Nanobody designs against fluorescence recovery protein

A phenylalanine in a short loop between helices is the landmark of this site on the bacterial fluorescence recovery protein. A glycine and another phenylalanine share the loop, and the surrounding helices mix charged and hydrophobic side chains. The binder is a nanobody (VHH). All structures and binding changes here are computed rather than measured, with each outcome reflecting how a model rates that variant's predicted interface.

Target sequence: MLRDIKWSPSEKKIAREAFNKAHEREMESIKFSLYEKVAAIKKDKDIWELHNYLSERRDQVDSKYDYRYSVLLNVFARLIMEGFLFEDDLVGLSDEKIAIIDKFCSL

Starting nanobody: QVQLVESGGGLVQPGRSLRLSCAASGYTISSVGVAWYRQAPGKQRELVASIFYDGGTLYADSVKGRFTISRDNGKNTVYLQMNSLKPEDTAVYYCNVNSFGYWGQGTQVTVSS

Computed backbone of the complex, before any changes:
């Protein structure tokens, strides 16, 4: 079970850094989209569409970035599939953890 | 099985352009990240460009302003537009779904006079 997987101190550091890098990449993507959408405002409804966009992205980010070790390998698999995290960010995790992430990405 | 097919490589003179294609089959790429990597002889594979599931992009410093990654959901294909090509861009180019084990066969790009 993922709940039974052990994390060494060095692995915890790698995981925190990878998690933070992915979050930063996603927030930069949202920030860029925000600038573009603001520049494209022409009608009043565009303002409310921008609000809806940001609300949806906030909900996604809040639910996705879950730093509980029991679910963290699933979180990383999702971030890899979405493109915010790369295998190079995870160098130093055990082969067991990498294999579990890879298996989740194959779904 | 997910399959990725790279195409569009070739021999070109410096300063010219190429457009690489990464066509996916086995699932829809509109909801996943896709990245281009390159590997020159005797060097490690390096990230060139990535497009996130939400359409955001990331570029290696060596290609910023010259290369553009894009996605056409209707064709289930990701493109790498490579402008102002330099001899240092010579490499085999691979596309990847940002997951372990999903590599295309690659397409050779050679920039030489």
């Amino acid at each position: 079970m993922l709940r039974d997987i052990k994390w060494s101190p060095s692995e915890k550091k790698i995981a925190r850094e990878a998690f933070n890098k992915a979050h930063e990449r996603e927030m930069e993507s949202i920030k860029f989209s925000l600038y573009e959408k603001v520049a494209a405002i022409k009608k009043d409804k565009d303002i409310w569409e921008l609000h809806n966009y940001l609300s949806e992205r906030r909900d996604q980010v809040d639910s996705k970035y879950d730093y509980r070790y029991s679910v963290l390998l699933n979180v990383f698999a999702r971030l890899i599939m979405e493109g915010f995290l790369f295998e190079d960010d995870l160098v130093g995790l055990s082969d067991e953890k990498i294999a579990i992430i890879d298996k989740f990405c194959s779904l | 099985q997910v399959q990725l097919v790279e195409s569009g490589g070739g021999l070109v003179q410096p300063g010219r352009s190429l457009r690489l294609s990464c066509a996916a089959s086995g699932y829809t790429i509109s909801s996943v990240g896709v990245a281009w990597y390159r590997q020159a002889p005797g060097k490690q594979r390096e990230l060139v460009a990535s497009i996130f599931y939400d359409g955001g992009t990331l570029y290696a410093d060596s290609v910023k302003g010259r290369f553009t990654i894009s996605r056409d959901n209707g064709k289930n294909t990701v493109y790498l537009q490579m402008n102002s090509l330099k001899p240092e861009d010579t490499a085999v180019y691979y596309c990847n779904v940002n997951s372990f084990g999903y590599w295309g066969q690659g397409t050779q790009v050679t920039v030489s006079s």

Numbering runs sequentially along each chain and follows no antibody scheme. The landmark is target F84, and its loop also holds G83 and F86. The nanobody meets this region with all three CDRs and framework residue L47, which rests on target F86. Every swap is in the nanobody, and each design is compared with the current lead, initially the starting sequence.

1. G33R/S99I. In CDR1, G33 makes a backbone-to-backbone hydrogen bond with target M81, while S99 in CDR3 only grazes target I80 and C105. The pair is computed to be strongly unfavorable. The model cannot place the binder with confidence, so there are no new contacts to read. An arginine may not fit where the two backbones come so close, though the isoleucine could also be responsible.

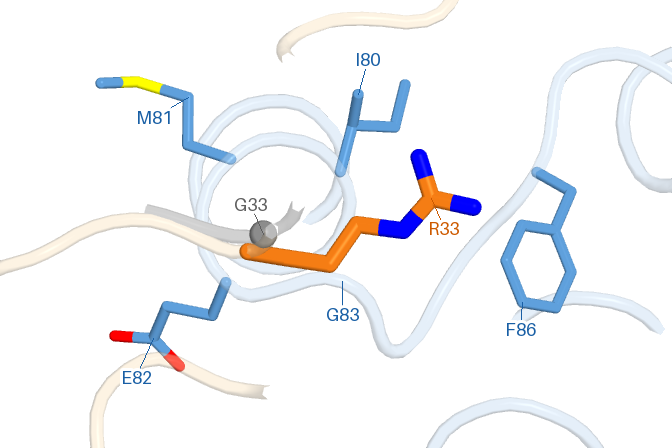
G33R near target I80, M81, E82, G83 and F86, with the old side chain in gray, the new one in orange and target residues in blue. Dashes in these pictures mark polar contacts in a single prediction; a bond that most other predictions lack is treated as absent in the text.

2. Y53S/N98E. Binder Y53 in CDR2 lies against target E82 and F84, hydrogen bonds to Q60 and pairs its backbone with that of E82. N98 in CDR3 rests on target I80, G83 and F86. This design is also computed to be highly unfavorable, and it has no reliable pose. Serine gives up the ring that covers F84, and glutamate brings a charge to a largely nonpolar patch. Either could be costly.

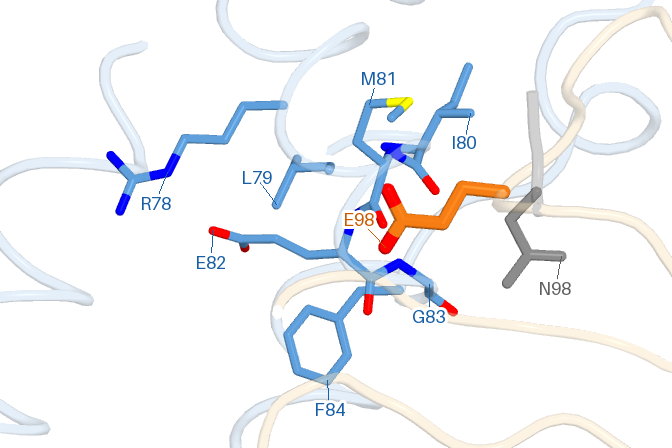
N98E, with the variant laid onto the earlier design's pose, near target R78, L79, I80, M81, E82, G83 and F84.

3. F52N/V97L. F52 in CDR2 sits against target R25, S29, G83 and F84, whereas V97 in CDR3 has no lasting contact with the target. The computed change is large and favorable, and this design becomes the current lead. N52 keeps the contacts with G83 and F84 and hydrogen bonds to S29. Binder D54 gives up its own bond to S29 and instead packs against and hydrogen bonds to target Y53, while binder L58 reaches target R25. A small polar side chain plausibly suits the space beside S29 and lets its neighbors settle. L97 still makes no steady contact, but it could influence the shape of CDR3, so the gain belongs to the pair.

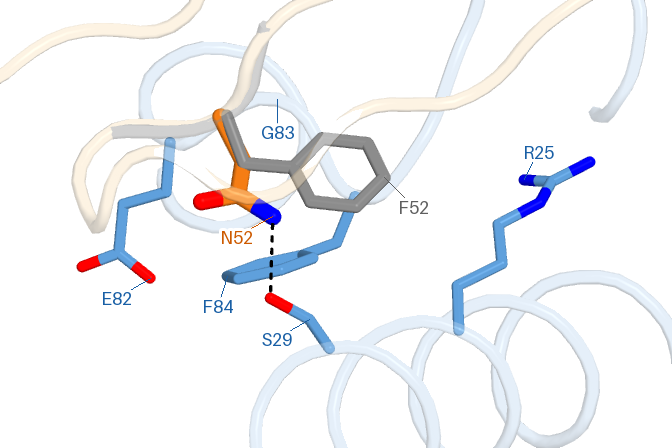
F52N among target R25, S29, E82, G83 and F84.

4. L58Y/S99M. In the new lead, L58 of CDR2 spans target R25 and F86, and S99 touches target C105. Together the swaps are computed to be very unfavorable. Y58 keeps R25 but loses F86, and M99 reaches I80 as well as C105. The larger side chains may sit less comfortably at the interface, although these modest contact changes do not account for so large a drop.

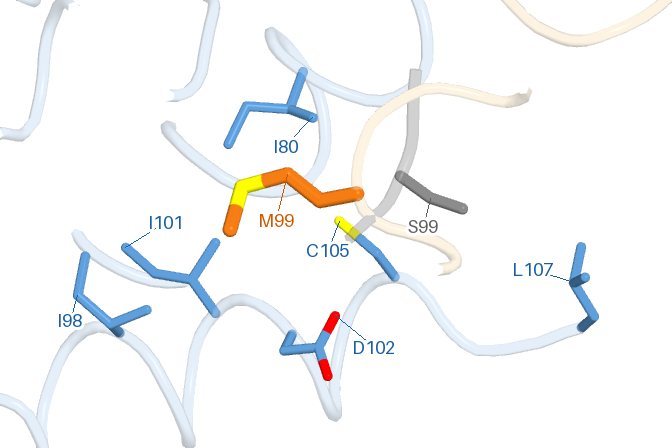
S99M beside target I80, I98, I101, D102, C105 and L107.

5. Y53N/N98L. Binder Y53 still engages target Q60, E82 and F84, and N98 now rests on target G83 and F86. The result is computed to be sharply unfavorable, with no dependable placement of the nanobody. As in design 2, position 53 becomes small and polar, which may leave F84 poorly covered. Both designs also replace N98, so the two positions cannot be judged separately.

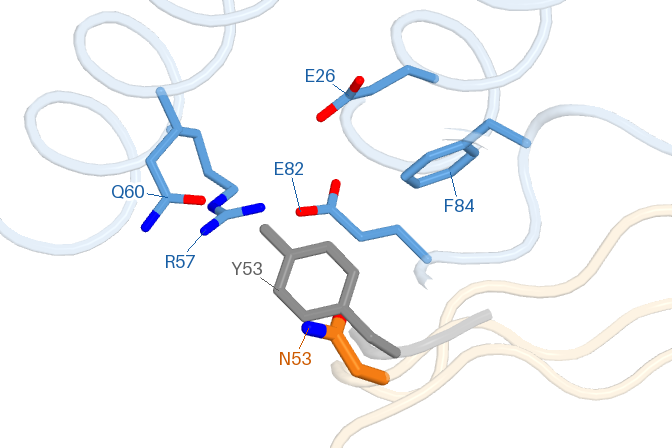
Y53N near target E26, R57, Q60, E82 and F84.

6. Y53I/D54E. Binder Y53 has the same contacts with target Q60, E82 and F84. Next to it, D54 forms a salt bridge with target R57 and both touches and hydrogen bonds to target Y53. The pair is computed to be roughly neutral, and the lead stays. I53 loses the Q60 bond but keeps the backbone bond to E82 and the packing on E82 and F84. The longer E54 preserves the salt bridge and the bond to target Y53, adds hydrogen bonds to S33, and lies against S29, I30 and F84. Binder L58 loses R25. Hydrophobic bulk may be enough at position 53, or a gain from one swap may hide a loss from the other.

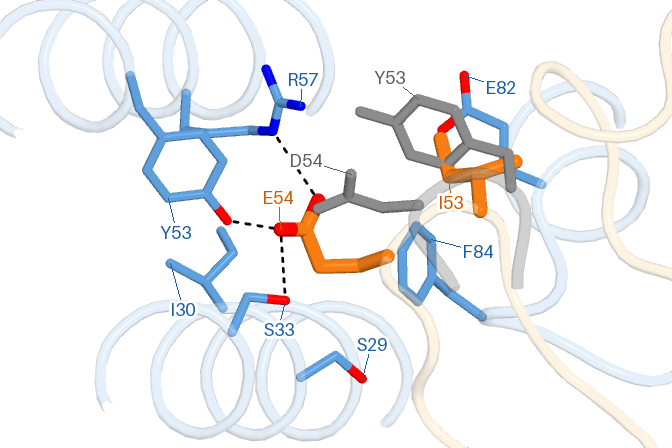
D54E and Y53I with target S29, I30, S33, Y53, R57, E82 and F84.

7. G33P/L97R. G33 supplies the backbone bond to target M81, and L97 has no persistent target contact. Binding is computed to change very unfavorably, and no trustworthy pose emerges. Proline has no amide hydrogen to donate and restricts the backbone, so it could disrupt the pairing with M81. Arginine at 97 might also disturb the base of CDR3.

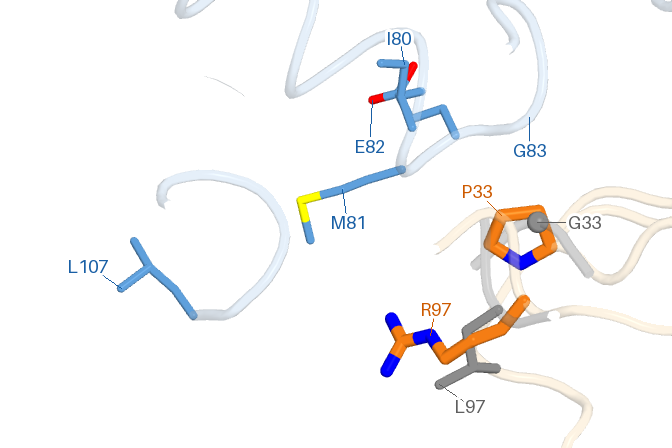
G33P and L97R, shown with target I80, M81, E82, G83 and L107.

8. G33P/S99T. The glycine bonded to target M81 again becomes proline, this time with a swap at S99, which contacts target C105. Once more the computed effect is heavily unfavorable and the pose is uncertain. Serine to threonine is a mild change and proline is common to designs 7 and 8, so G33P is the likelier cause, though it is not tested alone.

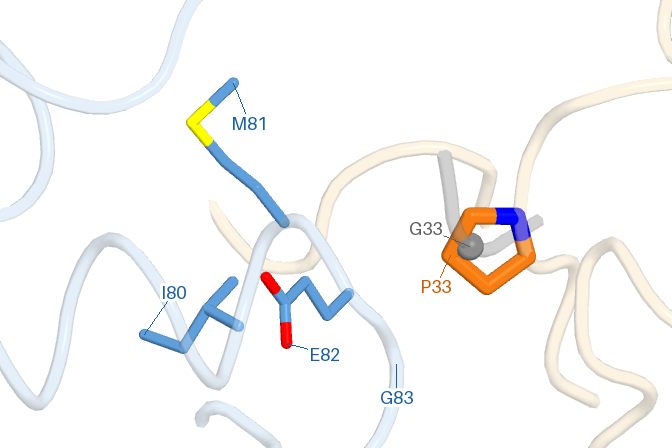
G33P next to target I80, M81, E82 and G83.

9. N52R. N52 hydrogen bonds to target S29 and nestles against G83 and F84. This single swap is computed to be strongly unfavorable, leaving the model unsure where the binder sits. Arginine is probably too long for the space, and it brings a positive charge close to target R25 and R57. That reading fits design 3, where replacing a bulky phenylalanine with asparagine is part of a predicted gain.

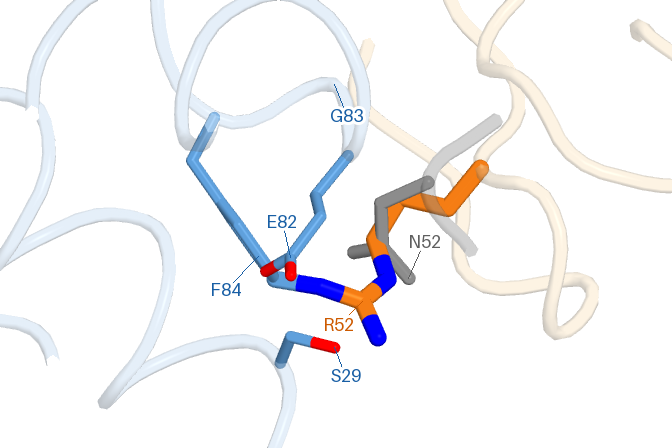
N52R beside target S29, E82, G83 and F84.

10. G33S/F100L. G33 pairs with the backbone of target M81. F100 in CDR3 fills a pocket lined by target I80, I98 and I101 and bordered by E87 and D102. The combination is computed to be deeply unfavorable and yields no credible pose. Even a serine may crowd the backbone contact, and leucine may fill the pocket less well than a flat ring does.

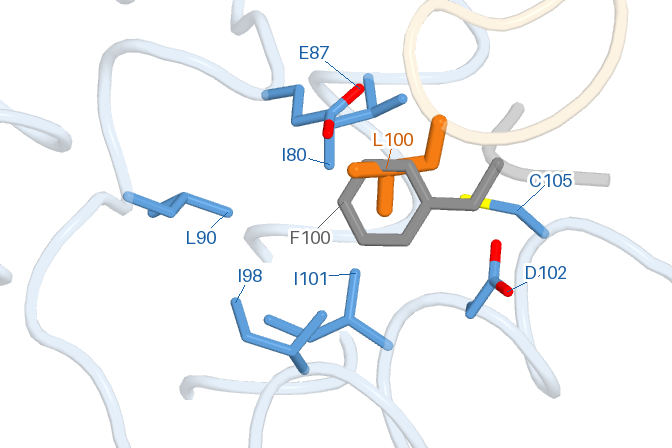
F100L among target I80, E87, L90, I98, I101, D102 and C105.

11. N52P/F100L. These swaps replace the asparagine that bonds to target S29 and the ring that sits among target I80, I98 and I101. A large unfavorable change is computed, again without a settled pose. Proline cannot make the side-chain bond to S29 and may distort CDR2. F100L has now appeared in two such designs, each time with a partner that could explain the loss.

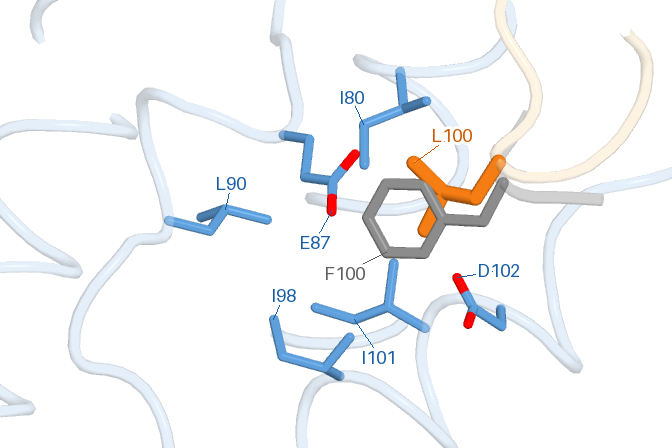
F100L with target I80, E87, L90, I98, I101 and D102.

12. L58D/F100V. L58 lies on target R25 and F86, and F100 occupies the isoleucine-lined pocket. This pair is computed to be severely unfavorable, and the binder's position cannot be resolved. Aspartate could in principle pair with R25, but it is a poor partner for the F86 ring. Valine is smaller still than leucine, so the design probably weakens two hydrophobic contacts at once.

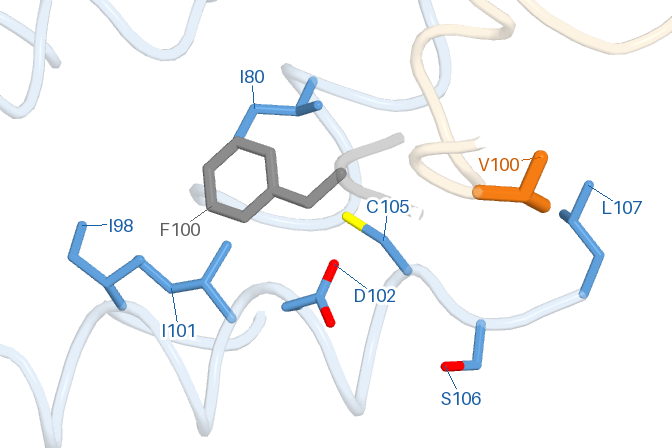
F100V, with the variant laid onto the earlier design's pose, near target I80, I98, I101, D102, C105, S106 and L107.

13. D54E/F100S. D54 engages target Y53 and R57, while F100 packs against target I80, E87, I98, I101 and D102. The design is computed to be unfavorable, though less so than the other F100 variants. E54 keeps the R57 salt bridge and reaches S29, I30, S33 and F84, much as in design 6, and binder N98 picks up target M81. S100 hydrogen bonds to the backbone of target D102 but loses the ring's packing. Since D54E is part of a neutral design earlier, the emptied pocket is the likelier cost. A pose survives even with serine here, which suggests that the partner swaps contribute to the larger losses in designs 10 to 12.

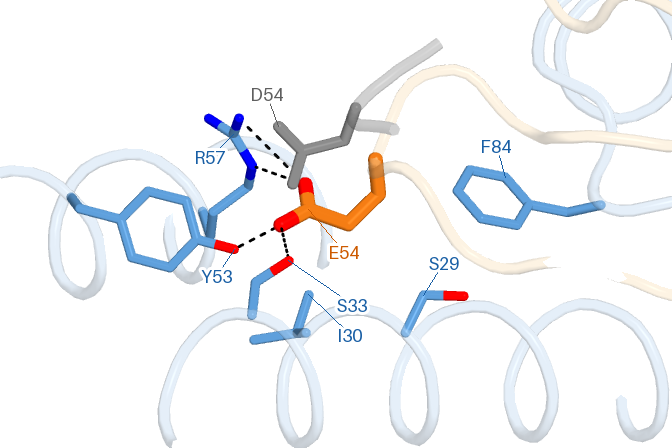
D54E beside target S29, I30, S33, Y53, R57 and F84.

14. L58I/Y102W. L58 contacts target R25 and F86, and binder Y102, at the end of CDR3, merely brushes target S106. The computed outcome is unfavorable. I58 retains both of leucine's partners, and W102 finds no stable contact. The contacts do not explain the loss, which could come from either swap.

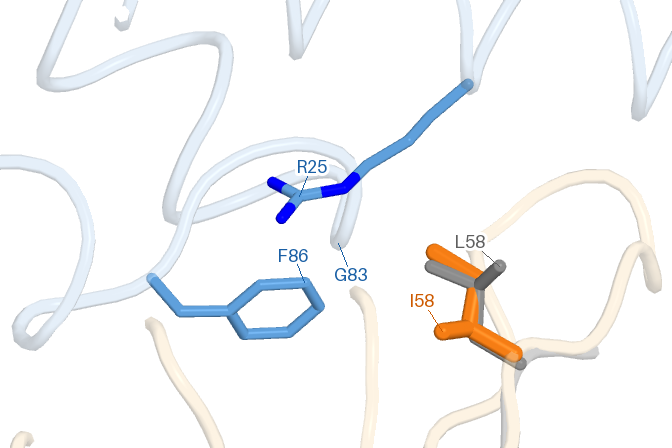
L58I with target R25, G83 and F86.

15. Y102R. Binder Y102, with only its glancing touch on target S106, is now changed alone. The swap is computed to be favorable, and the design becomes the current lead. Binder R102 forms a salt bridge with target D102, while binder S99 loses its contact with C105. A long, positive side chain can reach the acidic rim of the F100 pocket, which likely explains the gain. Neither tyrosine nor tryptophan offers that charge.

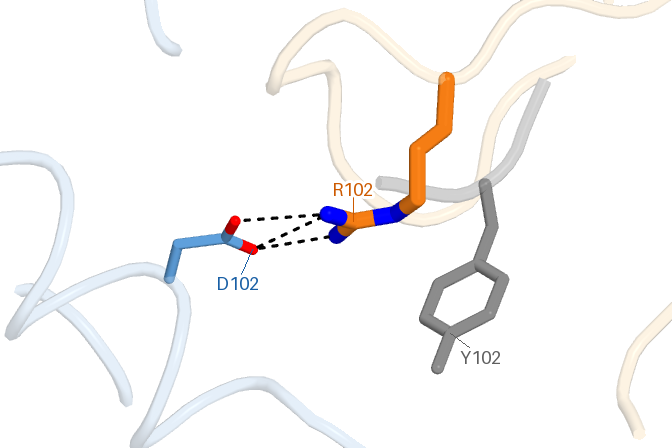
Y102R and target D102, with the two designs superposed.

16. Y27R/Y53F. Y27 in CDR1 rests on target L107. Binder Y53 hydrogen bonds to target Q60, packs on E82 and F84, and shares a backbone bond with E82. This pair is computed to be favorable and takes over as the lead. R27 leaves L107 and only skims M81. F53 has no hydroxyl for Q60, but it keeps the E82 and F84 contacts and adds packing against R57. Together with design 6, this suggests that nonpolar bulk matters more here than the Q60 bond. Arginine at 27 might also complement the target's nearby acidic residues, and the two swaps are not separated.

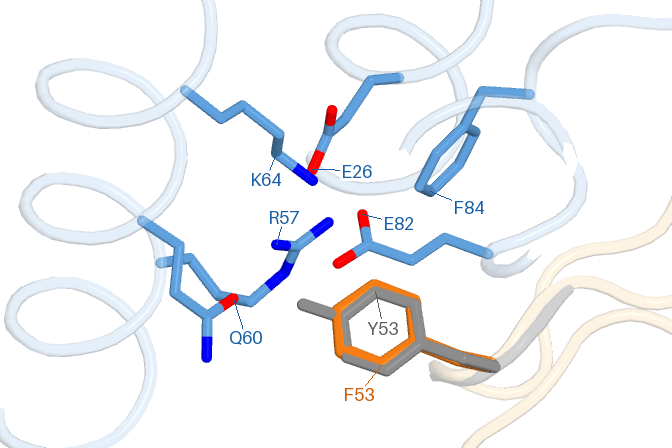
Y53F among target E26, R57, Q60, K64, E82 and F84.

The best design overall is design 16, which carries Y27R/F52N/Y53F/V97L/Y102R. Its predicted interface is confident, and its binding is computed to be far more favorable than that of the starting nanobody. In this model, binder N98 rests on target C105, S99 hydrogen bonds to target E87, and L58 touches R25 but no longer F86.

Final nanobody: QVQLVESGGGLVQPGRSLRLSCAASGRTISSVGVAWYRQAPGKQRELVASINFDGGTLYADSVKGRFTISRDNGKNTVYLQMNSLKPEDTAVYYCNLNSFGRWGQGTQVTVSS

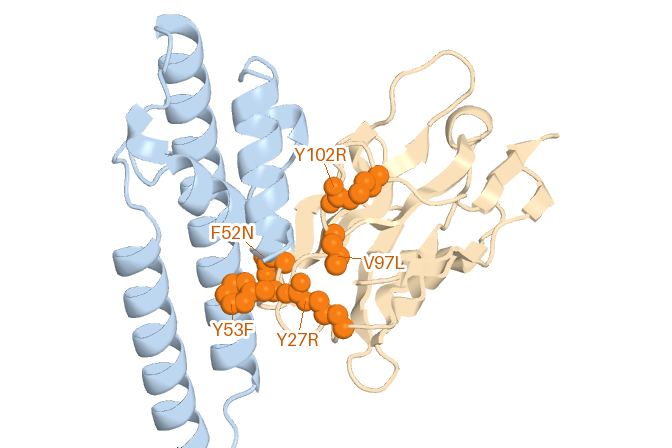
The whole final complex, with the target in pale blue, the binder in pale orange and the side chains that differ from the start as orange spheres.

For this target, the predictions favor a binder that follows the backbone at M81 and E82 and covers the loop phenylalanines. Glycine at binder position 33 makes the M81 backbone bond. A hydrophobic residue at 53, phenylalanine in the best design, bonds to the E82 backbone and covers F84, while binder L47 and S50 lie on F86. Beside F84, the models favor a compact asparagine at 52 for target S29, an acidic residue at 54 for target R57 and Y53, and leucine at 58 against R25. In CDR3 they favor phenylalanine at 100 in the pocket of target I80, I98 and I101, and arginine at 102 to pair with target D102.

The clearest swap to avoid is arginine at 52, which is computed to be strongly unfavorable on its own. The predictions also disfavor designs that replace G33, shrink F100, put proline at 52 or a small polar residue at 53, or change L58, N98 or S99. Those warnings all come from paired swaps, so the share of each position remains uncertain.